The target is a protein containing the C-terminal domain of transcriptional coactivator p15 (PC4). The site considered here spans a helix, a strand and the neighboring loops.

Target sequence: MPYDKGLDVETFKEVKEFNETRITIGVFSYNGGNKKLQLTRENLDQTGEWRFTKLGRMTKDEAKEIIPIMGRAIENM

The starting design is a 74-residue minibinder: MEDDDDDDDDDDDDEIEALLDELNPAWDKLWELQDKLDASGGEEAAKLEKEIEKIYEKIKKLLKKLEEKLEEDS

Modelled complex:
């Protein structure tokens, strides 16, 4: 069966915005499976749209902001 | 006295930066392994999943240390 959004349960989501990028920290469980920590990055383009990209490398400033959020996300796993 | 989070006794800041320097490559590796996992199957996927678990455990340890150091500085 292909991916079914209805089976993907999100138990934690926080978004942190930096300059022209933002990082989302989420905890997901698909189809009753193990909870997984997921981090994604989006970049803001000139049209005001957030464009998905992979997390890539976080700067130290980004990591300092994200670390406490990841700690809370892990508590939700 | 004592809440010297940006003080001349900056050992905590140096340690936080060192932990972040270790964390950043670990996240890069995690994302690389996840990309490879998406493109793999069978035995290769199982091997990648085990590597991902090891990286995840390393990241959790680093996060724990970082949280403790950030609280000490606060």
């Amino acid at each position: 069966m292909p991916y079914d959004k209805g089976l993907d349960v999100e138990t934690f989501k926080e978004v942190k915005e930096f300059n022209e990028t933002r990082i989302t920290i989420g905890v997901f469980s698909y189809n009753g499976g193990n909870k997984k920590l997921q981090l994604t990055r989006e970049n803001l383009d000139q049209t005001g749209e957030w464009r998905f990209t992979k997390l890539g490398r976080m700067t130290k400033d980004e990591a300092k902001e994200i670390i406490p959020i990841m700690g809370r996300a892990i508590e939700n796993m | 006295m004592e809440d010297d989070d940006d003080d001349d006794d900056d050992d905590d800041d140096d340690e936080i930066e060192a932990l972040l320097d270790e964390l950043n490559p670990a996240w890069d590796k995690l994302w690389e392994l996840q990309d490879k996992l998406d493109a793999s199957g069978g035995e290769e996927a199982a091997k990648l999943e085990k590597e991902i678990e090891k990286i995840y455990e390393k990241i959790k340890k680093l996060l724990k240390k970082l949280e403790e150091k950030l609280e000490e500085d606060s």

All structures and outcomes here are computed predictions, not measurements. Each round tests substitutions on the baseline, the best design so far.

## Round 1: Trp27 to Ile

Trp27 to Ile, in the binder's first helix, is predicted to be strongly favorable. The starting design cannot be placed reliably on the target, whereas Ile27 settles against target Leu39 and Met70. A compact aliphatic side chain probably fits this hydrophobic patch between strand and helix better than a bulky indole. The variant becomes the baseline.

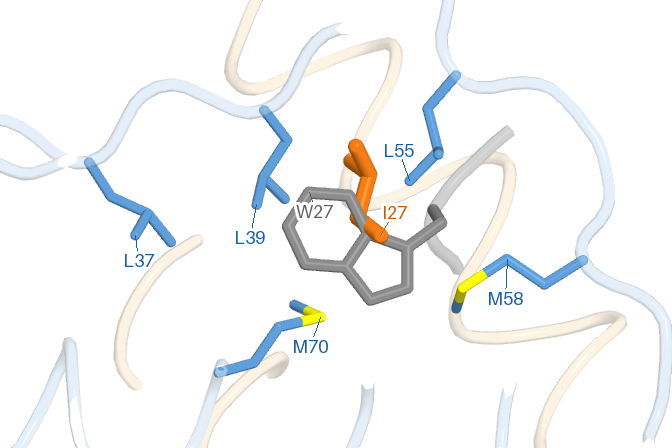
Trp27 to Ile near target Leu39, Leu55 and Met70, with the old side chain gray, the new one orange and target residues blue. Dashes in these pictures mark polar contacts in a single prediction; the description keeps to bonds found in a majority of the models.

## Round 2: Asp12 to Leu, Leu63 to Met

The sequence containing Asp12 to Leu and Leu63 to Met is predicted to bind more tightly. Position 12 makes no lasting contact in either form. On the second helix, Met63 keeps leucine's packing against target Ile67 and Met70 and also reaches Ile74. Its longer, flexible chain is a plausible cause, but neither substitution is tested alone. Both carry forward.

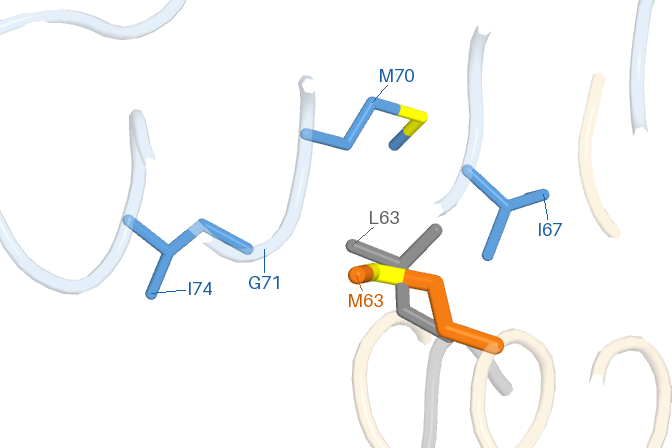
Leu63 to Met beside target Ile67, Met70 and Ile74.

## Round 3: Leu20 to Trp, Asp21 to Glu

For Leu20 to Trp with Asp21 to Glu, the result is a large loss in predicted binding. In the baseline, Leu20 lies against target Arg57 and Asp21 forms a salt bridge with it; the variant has no reliable placement. The indole may crowd the interface, or the longer acid may misplace its charge. Neither is kept.

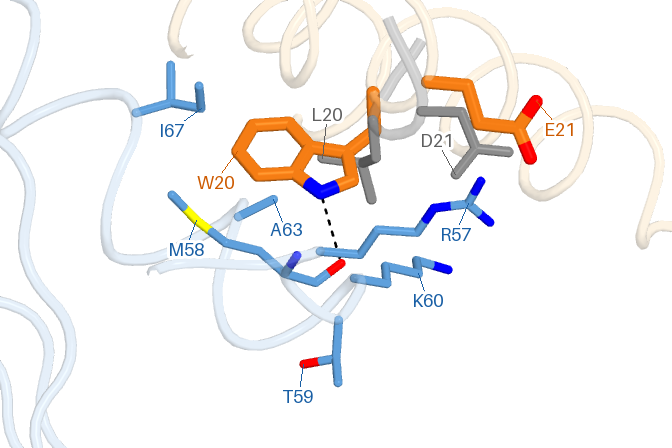
Leu20 to Trp and Asp21 to Glu near target Arg57, Met58 and Ala63.

## Round 4: Tyr56 to Leu

With Tyr56 to Leu, the binder is predicted to outperform the baseline. On the second helix, Tyr56 rests against target Leu37 and Met77, which leucine only grazes. Lighter contact does not explain the gain, though a smaller residue might let the helices seat more easily. Leu56 joins the baseline.

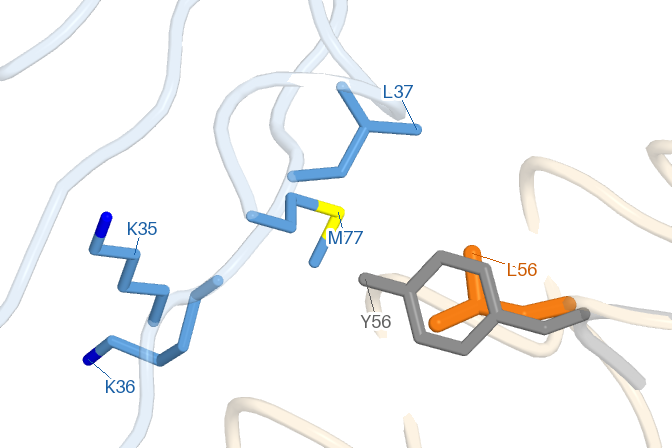
Tyr56 to Leu beside target Leu37 and Met77.

## Round 5: Leu37 to Glu

Binder Leu37 to Glu has essentially no predicted effect. The leucine brushes target Asn34, and glutamate brushes Lys36 as well, but the opposite charges form no salt bridge. The baseline keeps leucine.

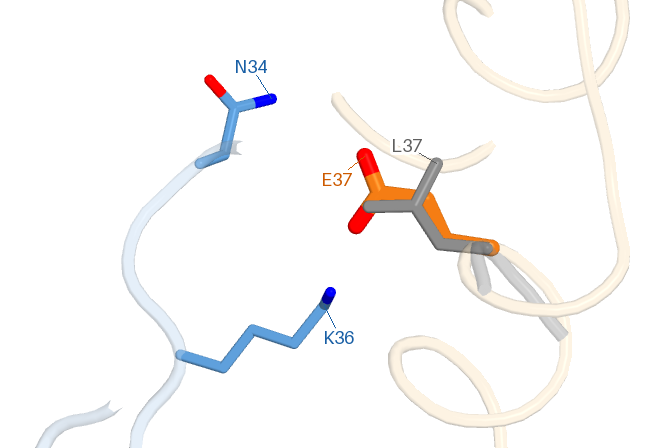
Binder Leu37 to Glu near target Asn34 and Lys36.

## Round 6: Glu17 to Asp

The sequence containing Glu17 to Asp is expected to bind about as tightly as the baseline. The shorter acid preserves the salt bridge to target Arg57 and adds a backbone hydrogen bond to it, while binder Trp31 gains packing against target Gln38. Either acid seems adequate, and Glu17 stays.

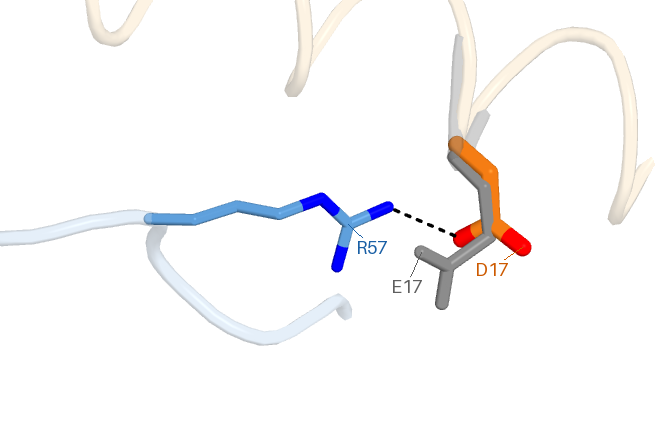
Glu17 to Asp beside target Arg57.

## Round 7: Ile16 to Tyr

For Ile16 to Tyr, modelled binding shows a loss. Ile16 leans on target Lys60; tyrosine also reaches Thr59 and Ala63 and hydrogen-bonds to the backbone of Met58 and Thr59. Contacts shift at binder Leu20 and Asn24, and farther away, binder Ile27 loses target Leu55 and binder Lys60 loses target Ile74. The ring may gain local contacts at the expense of the overall fit. Ile16 remains.

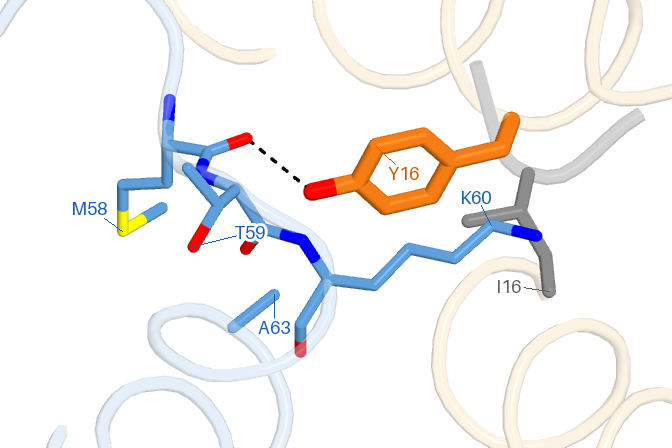
Ile16 to Tyr near target Met58, Thr59, Lys60 and Ala63.

## Round 8: Glu49 to Gln

With Glu49 to Gln, the binder is predicted to perform like the baseline. A hydrogen bond from this second-helix position to target Asn34 fades to a light touch, while binder Trp31 again gains contact with target Gln38. The bond appears dispensable, but the substitution is not adopted.

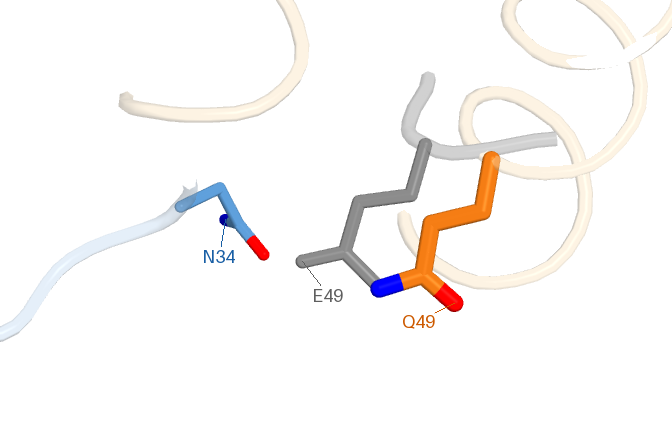
Glu49 to Gln beside target Asn34.

## Round 9: Leu20 to Gln

Leu20 to Gln is predicted to be unfavorable. In the current baseline, Leu20 lightly touches target residues Arg57 through Lys60 and Ala63. Glutamine presses against Arg57 and Met58 and hydrogen-bonds to the Met58 backbone. Binder Asn24 and Gln34 also gain bonds to the target backbone, yet the contacts with target Leu55 and Ile74 lost in round 7 disappear again. New polar bonds seem a poor trade for that packing, and Leu20 stays.

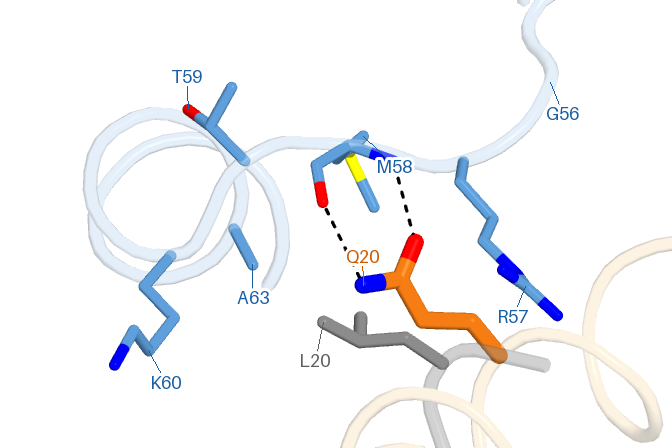
Leu20 to Gln near target Arg57, Met58 and Ala63.

## Round 10: Asp38 to Asn

The sequence containing Asp38 to Asn binds with roughly unchanged predicted tightness. A salt bridge from the first helix to target Lys36 becomes a hydrogen bond, suggesting that a neutral polar partner suffices. Asp38 is retained.

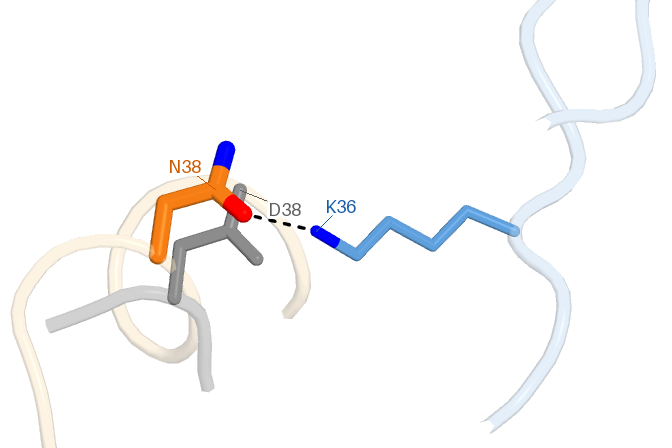
Asp38 to Asn beside target Lys36.

## Round 11: Asp38 to Glu, Glu67 to Asp

For Asp38 to Glu with Glu67 to Asp, computed binding is on a par with the baseline. Glu38 keeps the salt bridge to target Lys36 and adds packing, while the shorter Asp67 nearly loses touch with target Ile67. Both may be neutral, or they may offset each other. Neither carries forward.

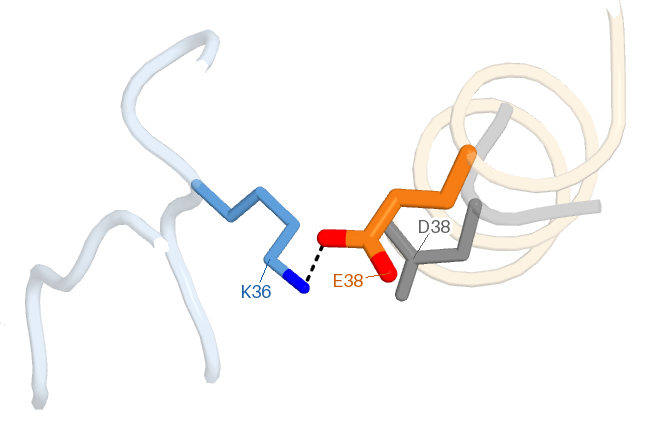
Asp38 to Glu beside target Lys36.

## Round 12: Asn24 to Asp

With Asn24 to Asp, the binder is expected to roughly match the baseline. These similarly sized residues both lie against target Arg57, and the added charge yields no new salt bridge. Asn24 stays.

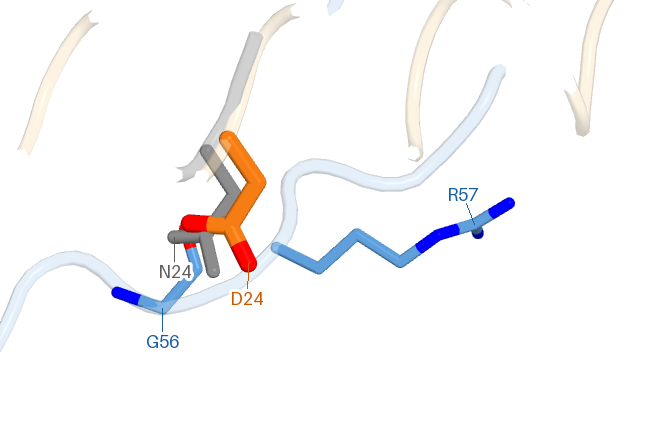
Asn24 to Asp near target Gly56 and Arg57.

## Round 13: Lys60 to Asn, Leu66 to Phe

Binder Lys60 to Asn with Leu66 to Phe is predicted to be unfavorable. Lysine's long chain reaches target Ile74, which asparagine does not. Where Leu66 skims target Ile67, Phe66 packs against Ala63, Lys64 and Ile67. Although the first helix gains some packing, binder Leu70 loses target Ala63, and binder Asp73 loses its packing against target Lys60 and its salt bridge to Lys64. The ring may displace its neighbors, but either substitution could be responsible. Both are dropped.

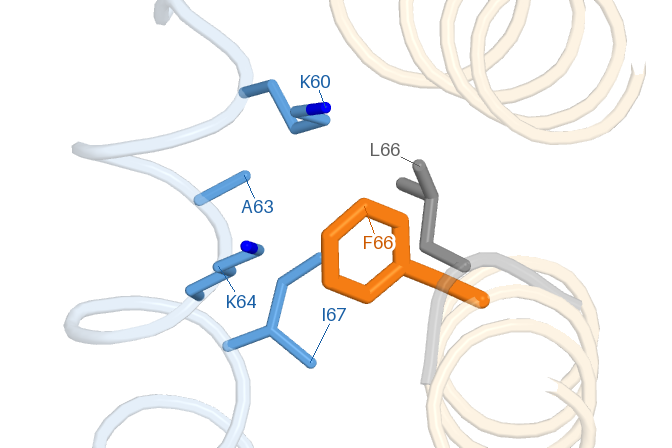
Leu66 to Phe near target Ala63, Lys64 and Ile67.

## Round 14: Trp31 to Phe

The sequence containing Trp31 to Phe is predicted to bind more tightly. Trp31 only grazes target Gln38, whereas Phe31 lies against both Gln38 and Leu39, and binder Leu66 gains packing against target Ile67. The smaller ring probably sits more snugly on the strand, extending the hydrophobic contact made by Ile27 one turn away. Phe31 enters the baseline.

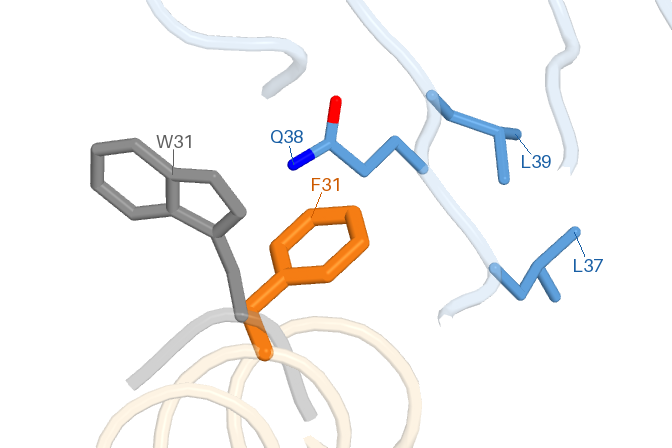
Trp31 to Phe beside target Leu37, Gln38 and Leu39.

## Round 15: Leu70 to Phe

For Leu70 to Phe, predicted binding is about level with the baseline. The ring keeps leucine's contacts with target Ala63 and Lys64. Target Lys60 loses packing from binder positions 70 and 73 but gains it from Leu20, which may compensate. Leu70 stays.

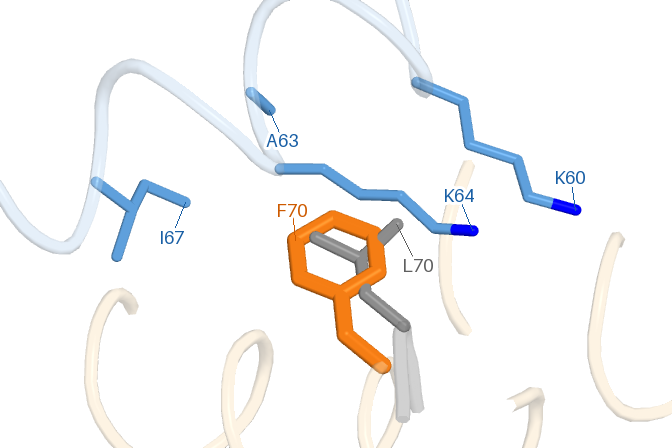
Leu70 to Phe near target Lys60, Ala63 and Lys64.

## Round 16: Glu57 to Arg

With Glu57 to Arg, the binder is predicted to perform like the baseline. Neither residue at this second-helix position holds a target contact, which likely explains why reversing the charge matters little. Glu57 remains.

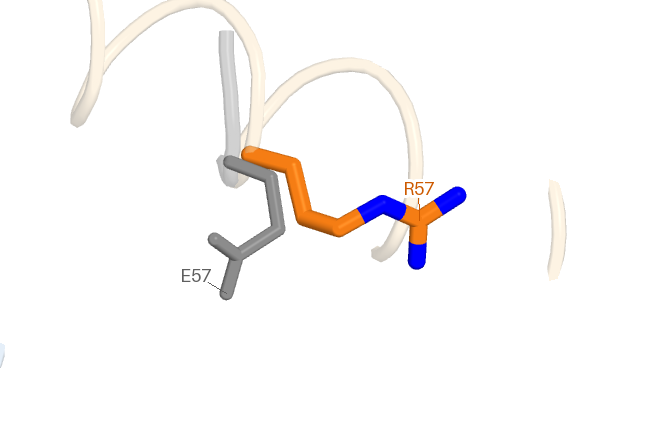
Binder Glu57 to Arg, with no target residue close enough to draw.

## Round 17: Lys29 to Arg

Lys29 to Arg has no appreciable predicted effect. It preserves the positive charge at a first-helix position where neither side chain engages the target. Lys29 is kept.

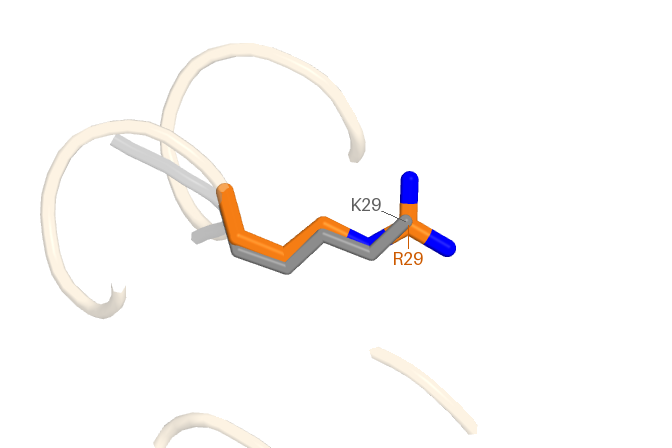
Lys29 to Arg, with no target residue near enough to show.

## The resulting design

The best design is the round 14 variant: MEDDDDDDDDDLDDEIEALLDELNPAIDKLFELQDKLDASGGEEAAKLEKEIEKILEKIKKLMKKLEEKLEEDS

It combines Trp27 to Ile, Asp12 to Leu, Leu63 to Met, Tyr56 to Leu and Trp31 to Phe. It is predicted to bind far better than the starting design, with a confidently modelled interface.

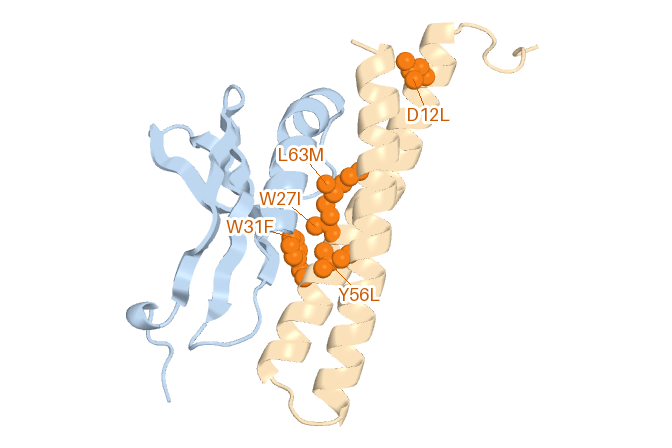
The final complex, with the target pale blue, the binder pale orange and the substituted side chains as orange spheres.

## What this target wants

The predictions favor moderately sized hydrophobic side chains at the center: binder Ile27 against target Leu55 and Met70, Phe31 against Gln38 and Leu39, and leucine rather than tyrosine at 56. Along the target helix, binder Met63 covers Ile67, Met70 and Ile74, supported by the binder's Lys60, Leu66 and Leu70.

Around this core, the favored design pairs acids with the target's basic residues: Asp13 with Lys60, Asp21 with Arg57, Asp38 with Lys36, and Asp73 with Lys60 and Lys64. Conservative polar swaps at binder positions 17, 24, 38 and 49 are tolerated without predicted benefit.

The predictions argue against tryptophan at binder positions 27 and 31, tyrosine at 16 and glutamine at 20. Larger rings at 20 and 66 are suspect too, though tested only in pairs. Extra local contacts appear not to help when they cost established packing against target Leu55 and Ile74.